# A minibinder against a rhodanese-like domain

The target was a rhodanese-like domain-containing protein from Bdellovibrionota, possibly represented here by just one domain. All structures and changes in binding below were predicted, and none was measured.

Target sequence: MSNTMMTLKEFHDSHLKLGKNDVILDVRNPGEYQEAHIANALNIPVTEVGSHADELKKYDHVYIHCKRGGRAKTAFDILSGAGLNNLVCVHDAGMDVWIESGYQVVRG

Starting binder, 92 residues: SRERRRRRLLREIEEILREILREQGGRMSSESRRQVSELIRIVQSILRNISSRRFRRRKRRLMELVSRFMDDDFDDQEFSVRLVRLVERLQQ

Here is the predicted structure of the unmutated complex.
């Protein structure tokens, strides 16, 4: 298994079909997450992701996203450098486009 | 000591932020430059009063602003990773 990149559109098309041991990782700040997020997403702000590397290593795939892609790429680089090889970075967009596109969100 | 470690990390964070302004400032929006200046001011404020009971709150504010700044900047992954690694070390 190796770390990969995907677009927001690809992620949206597949996100309801993820495996039982996959995780959607939202690396935005908690307030951003609480305002609107993808159902069942785990929130770990980008400034804290390195300390969760051992936990995240245990999933089959970790789908990393943020607001517009920047924080997701940073988290991807940090976790890759920590030795994770199960990462999928949503690199070209994030929750701004998700919301603008009318895709389903949860609040809280 | 924890205080000496915090001072060192905060000074390193300040230096990276100033380096960003020097090297990337011409490619940044006015808002992004303002955000980096605000981050520098917050770091300096923490350094002036590092023993404050407010350290945890100020650190949290710093981290929130760092996170927002990284989504506003274009093509700055090297600086972003360097900055985040220092901020993570500050949390430890």
């Amino acid at each position: 298994m190796s770390n990969t990149m995907m677009t927001l559109k690809e992620f949206h098309d597949s996100h309801l079909k993820l495996g039982k041991n996959d995780v959607i990782l939202d690396v935005r700040n908690p307030g951003e997450y609480q305002e609107a997020h993808i159902a069942n997403a785990l929130n770990i702000p980008v400034t804290e992701v390195g300390s969760h590397a051992d936990e995240l290593k245990k999933y089959d795939h970790v789908y990393i996203h943020c607001k517009r892609g920047g924080r997701a790429k940073t988290a991807f680089d940090i976790l890759s450098g920590a030795g994770l090889n199960n990462l999928v970075c949503v690199h070209d967009a994030g929750m701004d486009v998700w919301i603008e596109s009318g895709y389903q969100v949860v609040r809280g | 000591s924890r205080e000496r470690r915090r001072r060192r990390l905060l000074r390193e964070i300040e230096e990276i932020l100033r380096e960003i302004l020097r090297e990337q400032g011409g490619r940044m929006s006015s808002e992004s430059r303002r955000q980096v200046s605000e981050l520098i001011r917050i770091v300096q404020s923490i350094l002036r009063n590092i023993s404050s009971r407010r350290f945890r709150r100020r650190k949290r504010r710093l981290m929130e602003l760092v996170s927002r700044f990284m989504d506003d900047d274009f093509d700055d992954q090297e600086f972003s990773v360097r900055l985040v690694r220092l901020v993570e070390r500050l949390q430890q």

The site on the target comprised Asn29, the stretch from Val46 to Ser51, a basic loop from Cys66 to Gly69, and the following helix, which carries Gly70, Arg71, Lys73, Thr74, Asp77 and Ile78. The binder faced it with its third and fourth helices. Each step was made on the running best and compared with it. Both chains use similar numbers, so target residues are labelled as such and all others belong to the binder.

## Helix 3, opposite target Asn29 and Val46

Step 1 was Glu64Asp, and the predicted change in binding was essentially nil. Both residues hydrogen-bonded to target Asn29 through their own backbone, which probably explains why shortening the side chain mattered little. Asp75 gained a salt bridge to target Lys73 and Gln77 a hydrogen bond to target Asp77, without net benefit. The starting design remained the running best.

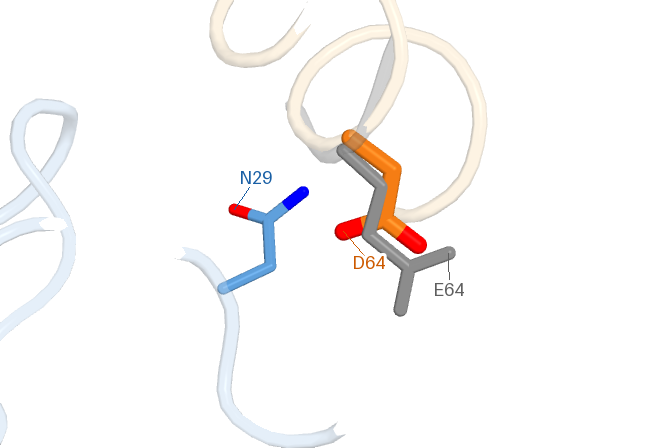
Glu64Asp beside target Asn29, with the old side chain in gray, the new one in orange and target residues in blue. The close-ups each come from a single predicted structure, whose polar contacts are dashed; the text goes by what most predictions agree on, which may be fewer bonds.

Following Met70Leu in step 2, the binder was predicted to bind more tightly. Methionine had rested against target Val46 and Thr74, whereas leucine only grazed target Val46, Gly70 and Arg71. Asp71 gained packing against target Lys67, but both it and Ser67 lost hydrogen bonds involving backbone atoms. Leucine is hydrophobic and less flexible than methionine, which may have helped, though the contacts did not explain the gain. Leu70 was carried forward.

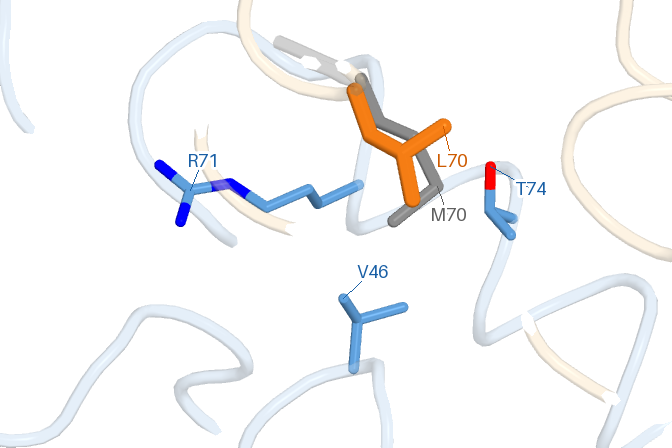
Met70Leu with target Val46, Arg71 and Thr74.

## Helix 4, opposite target Gly50 and Ile78

Step 3 introduced Glu88Lys, and the computed consequence for complex formation was a large loss. Glutamate had lain against target Glu48 and hydrogen-bonded to the backbone of target Gly50. Lysine touched target Gly50 and Ser51 without that bond, and Gln91 lost its bond to the backbone of target Thr47. Target Gly50 lies near the start of a helix, where exposed backbone NH groups tend to welcome a carboxylate, so a positive charge was probably a poor match. Glu88 stayed.

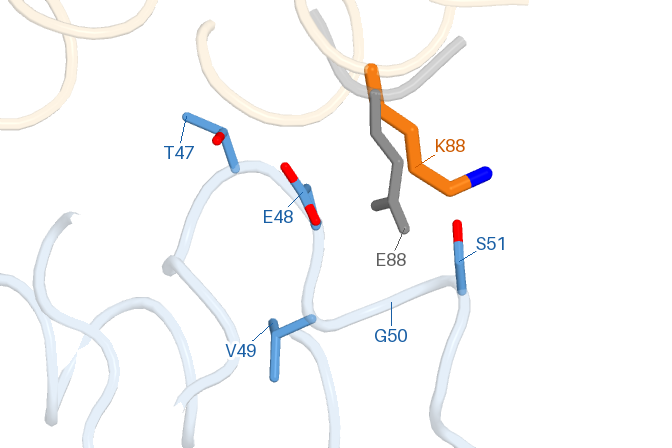
Glu88Lys beside target Thr47 through Ser51.

In step 4, Asp75Glu with Val84Gly was predicted to hinder binding severely. Loop residue 75 lost its faint contact with target Lys73, glycine scarcely reached the target Ile78 that valine had covered, and Gln77 lost its hydrogen bond to target Thr74. Removing hydrophobic contact and placing a flexible glycine in a helix could both be costly, but the two mutations were not tested separately. Neither was kept.

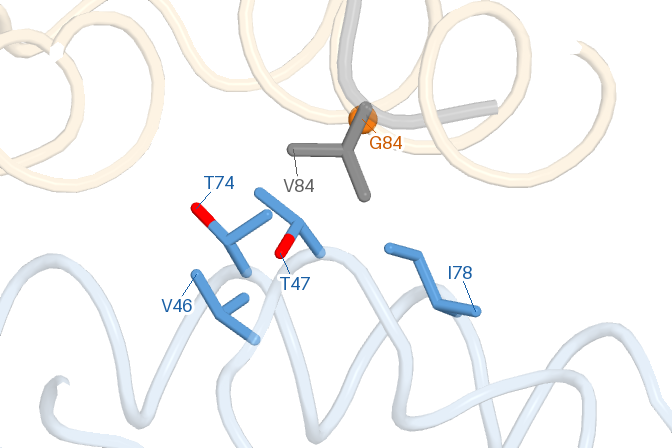
Val84Gly with target Val46, Thr47, Thr74 and Ile78.

For Ser80His with Glu88Val, step 5, predicted affinity fell far below the running best. Histidine, like serine, only brushed target Thr74. Valine's side chain could not hydrogen-bond to target Gly50 and made just a glancing contact with target Thr47, from which Val87 and Gln91 also disengaged. This end of the interface seemed to have loosened, although a cost from His80 could not be excluded. The pair was dropped.

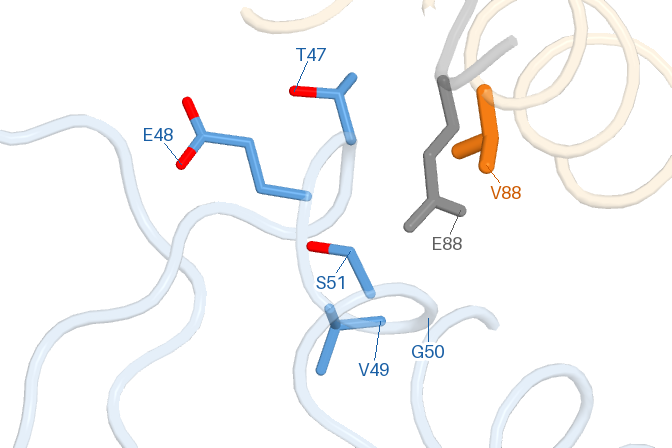
Glu88Val beside target Thr47 through Ser51.

## Helix 3, opposite target Arg71

Step 6 combined Ser67Val and Leu70Glu, and the predicted change in binding was a steep decrease. Serine had hydrogen-bonded to target Asn29 and Arg71, and leucine had sat loosely near target Val46. The variant could not be placed reliably on the target, so its contacts were unknown. A branched side chain may have crowded position 67, or a charge may have been unwelcome at position 70. The running best was unchanged.

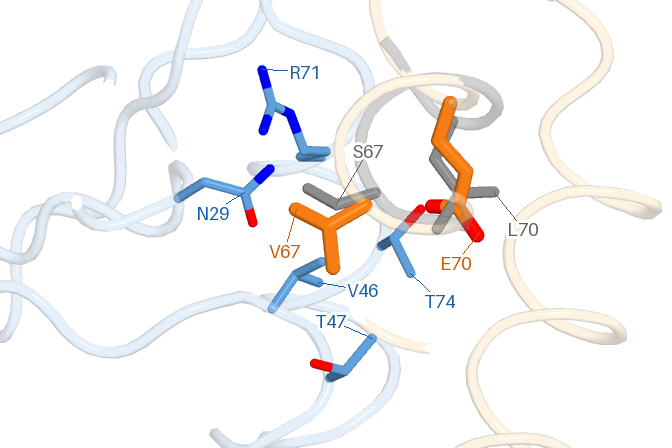
Ser67Val and Leu70Glu with target Asn29, Val46, Thr47, Arg71 and Thr74.

## Helix 4, from target Asp77 to Gly50

After Val81Tyr and Glu88Thr in step 7, the binder was expected to bind far less tightly. Tyrosine kept valine's contact with target Ile78 and extended to target Asp77. Threonine, though polar, was apparently too short to reproduce the bond to target Gly50, and Gln91 again lost its bond to target Thr47. New contacts from Asp72 to target Lys67 and Arg68 did not make up the difference, and both mutations were discarded.

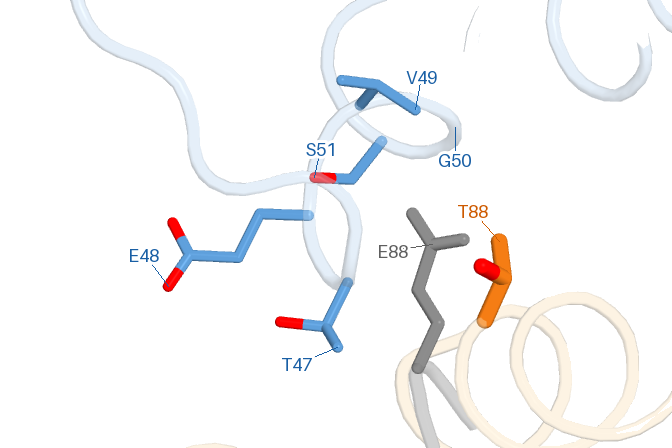
Glu88Thr beside target Thr47 through Ser51.

## Position 71 and the target's basic loop

Step 8 tested Asp71Arg alone, with a modelled loss in complex formation. Aspartate had formed salt bridges with target Lys67 and Arg71, despite lying close to the like charge of target Glu32. Arginine lay against target Glu32 and Arg71 with no salt bridge, and Ser67 lost its bond to target Arg71. Attraction to the basic residues seemed to matter more than relief from the nearby acid. Asp71 was retained.

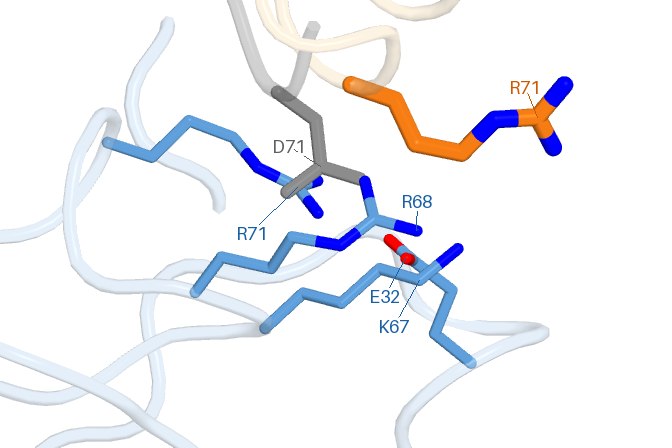
Asp71Arg among target Glu32, Lys67, Arg68 and Arg71.

In step 9, Glu64Leu with Asp71Tyr was predicted to hinder binding greatly. Leucine gave up glutamate's light contact with target Asn29. Tyrosine leaned on target Glu32 and hydrogen-bonded to target Lys67, but a neutral ring could not replace the salt bridges. Ser67 also lost its bonds to target Asn29 and Arg71, and Gln77 its bond to target Thr74. The cost could not be divided between the mutations, and neither was kept.

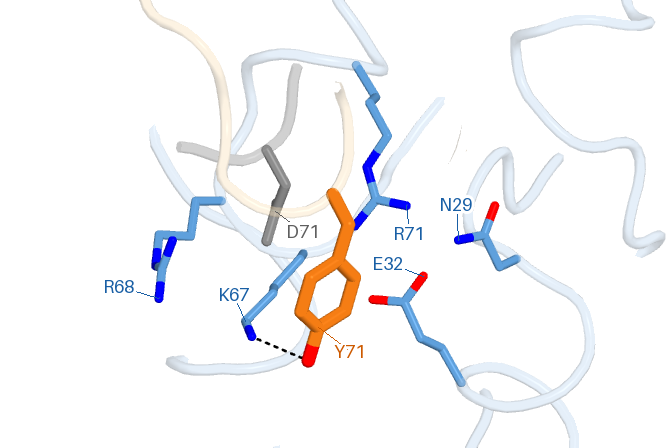
Asp71Tyr with target Asn29, Glu32, Lys67, Arg68 and Arg71.

## The middle of helix 4

Val81Leu, step 10, brought a decline in predicted affinity from the running best. Valine had sat against target Ile78, while the longer leucine met target Asp77 instead. Trading a hydrophobic partner for a charged one was a plausible reason, and Glu88 also lost contact with target Glu48. Val81 stayed.

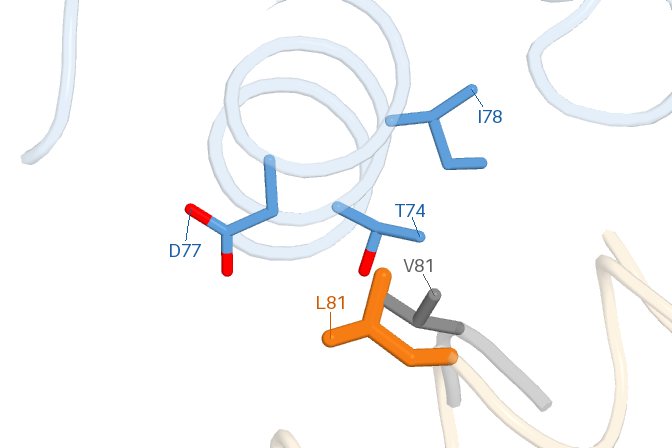
Val81Leu with target Thr74, Asp77 and Ile78.

For Ser80Val with Glu88Ala in step 11, the computed change in binding was a large decrease. Serine had been only lightly engaged with target Thr74, and glutamate had bonded to target Gly50. No dependable arrangement of the complex emerged, so new contacts could not be assigned. Alanine lacks the carboxylate, but valine, which favors helices poorly, might also have contributed. The pair was set aside.

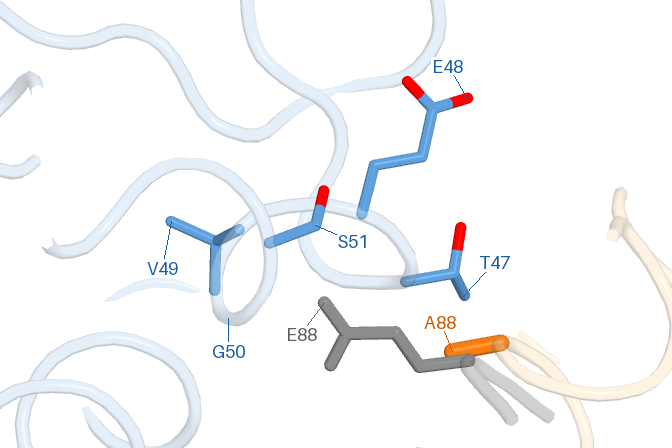
Glu88Ala beside target Thr47 through Ser51.

## Along the basic loop and across to target Thr47

Following Asp71Gln and Glu88Ala in step 12, the binder was predicted to bind less tightly. Glutamine still touched and hydrogen-bonded to target Arg71, but the salt bridges were gone. Alanine merely skimmed target Thr47, and the bonds from positions 88 and 91 to the target backbone disappeared. Because this loss was milder than in step 11, Glu88Ala alone probably did not account for that result. Neither mutation was kept.

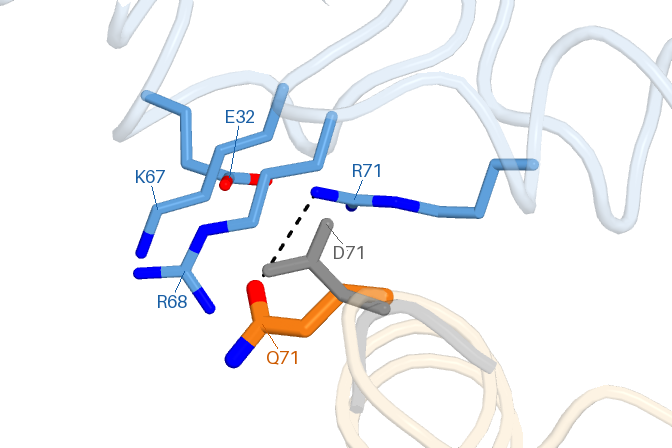
Asp71Gln among target Glu32, Lys67, Arg68 and Arg71.

Step 13 paired Ser67Gly with Arg68Glu, for a computed gain in complex formation. Glycine gave up serine's hydrogen bonds to target Asn29 and Arg71, and glutamate lost arginine's slight contact with target Asn29. Asp71, however, gained hydrogen bonds to the backbone of target Lys67, Arg68 and Gly70. Removing a side chain may have let helix 3 settle closer, and the charge reversal may have suited the basic surface. Neither effect was isolated, and both mutations entered the running best.

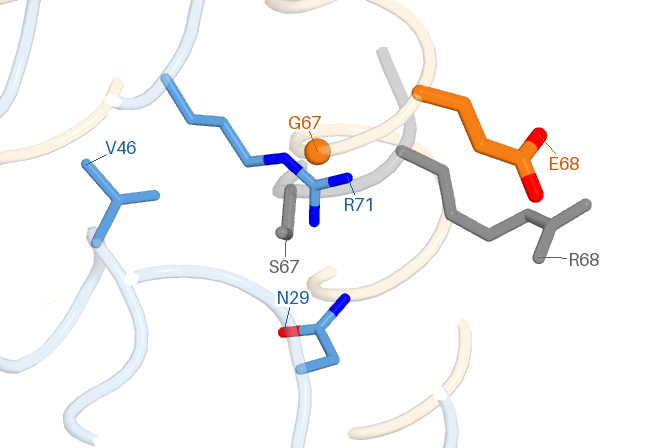
Ser67Gly and Arg68Glu with target Asn29, Val46 and Arg71.

In step 14, Asp71Val with Arg85Trp was predicted to hinder binding. Aspartate had by now nestled into the target loop, bonding to the backbone of target Lys67, Arg68, Gly70 and Arg71 and pairing with the charge of target Arg71. Valine kept only packing against target Lys67 and Arg71. Tryptophan found no lasting partner, where arginine had brushed target Ile78. The missing polar network was the likelier cause, and the pair was dropped.

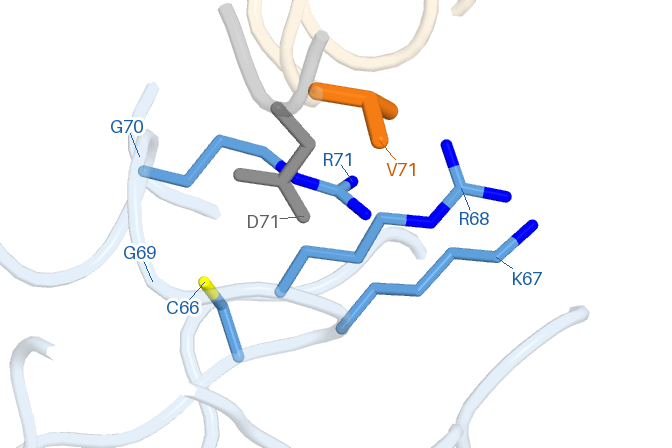
Asp71Val against the target segment from Cys66 to Arg71.

With Asp71Trp and Val87Tyr, step 15, predicted affinity dropped far below the running best. Tryptophan rested on target Arg71 without any of aspartate's polar contacts, and was probably too bulky for the loop. Tyrosine met target Thr47 as valine had, but neighboring Glu88 lost its contact with target Glu48 and its backbone partner at target Ser51. Both regions were disturbed, and neither mutation was retained.

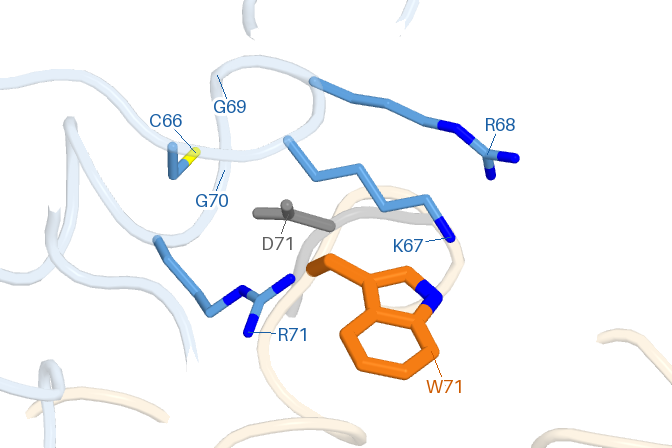
Asp71Trp against the target segment from Cys66 to Arg71.

## The face toward target Thr47 and Thr74

Step 16 introduced Ser80Arg and Glu88Arg, and the predicted change in binding was a large decrease. Arg80 gained a hydrogen bond to target Thr74. Arg88 still bonded to the backbone of target Gly50, but lost glutamate's contacts with target Thr47, Glu48 and Ser51. Asp71 also lost much of its hold on the target loop's backbone. A bond to target Gly50 was evidently not sufficient, and the added positive charge may have suited this site poorly. The running best stood.

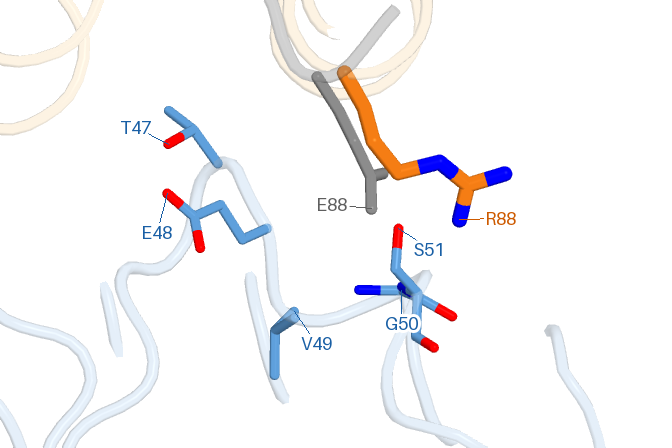
Glu88Arg beside target Thr47 through Ser51.

After Leu70Ile and Val87Phe in step 17, the binder was expected to bind about as tightly as the running best. Isoleucine kept leucine's contact with target Arg71 and added target Thr74. Phenylalanine lost steady contact with target Thr47, which Met63 now met instead. Small gains and losses may have cancelled, and the mutations were not carried forward.

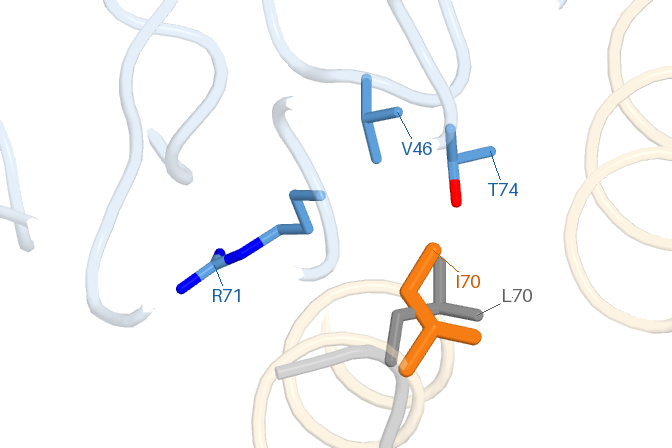
Leu70Ile with target Val46, Arg71 and Thr74.

Step 18 combined Val36Ala and Met63Ala, with a modelled gain in complex formation. Position 36, in helix 2, had no steady target contact before or after. Methionine had hovered near target Asn29, Thr47 and Glu48, whereas alanine sat directly against target Thr47. Glu64 gained packing against target Asn29, and Ser80 against target Thr74. A smaller residue at 63 may have allowed a closer fit, though an indirect effect of Ala36 remained possible. Both were kept.

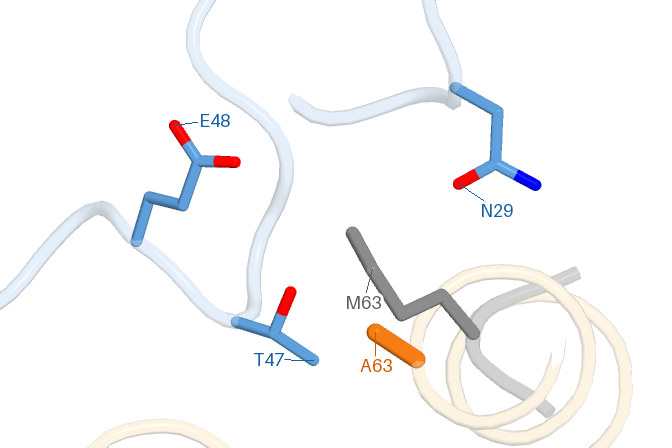
Met63Ala with target Asn29, Thr47 and Glu48.

## The whole interface

The best design overall carried Val36Ala, Met63Ala, Ser67Gly, Arg68Glu and Met70Leu. It was predicted to bind far better than the start, with a confidently modelled interface.

Final sequence: SRERRRRRLLREIEEILREILREQGGRMSSESRRQASELIRIVQSILRNISSRRFRRRKRRLAELVGEFLDDDFDDQEFSVRLVRLVERLQQ

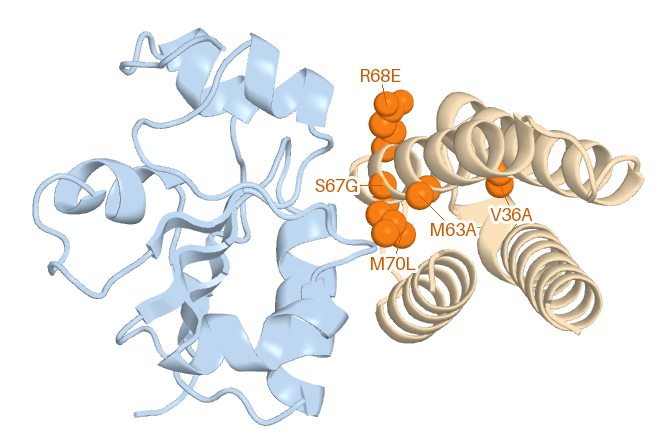
The final complex, with the target in pale blue, the binder in pale orange and side chains that differ from the start as orange spheres.

The predictions favored an acidic side chain at each end of the interface. Asp71 engaged the backbone of the target's basic loop and formed a salt bridge with target Arg71. Glu88 reached the backbone of target Gly50 and Ser51, with Gln91 bonding to target Thr47 alongside it. Every variant that replaced either acid fared worse, although only the charge reversals were tested alone.

Between them, the models favored compact hydrophobic residues, with Val81 and Val84 against target Ile78, while Gln77 hydrogen-bonded to target Thr74. Val87 met target Thr47 but appeared less essential. On helix 3, they favored leucine over methionine at 70, and small residues at 63 and 67, each supported only as part of a pair.

The predictions argued against positive charge or loss of the carboxylate at 71 and 88, and against leucine at 81. More tentatively, they disfavored glycine at 84, larger residues at 80, and valine at 67 combined with glutamate at 70.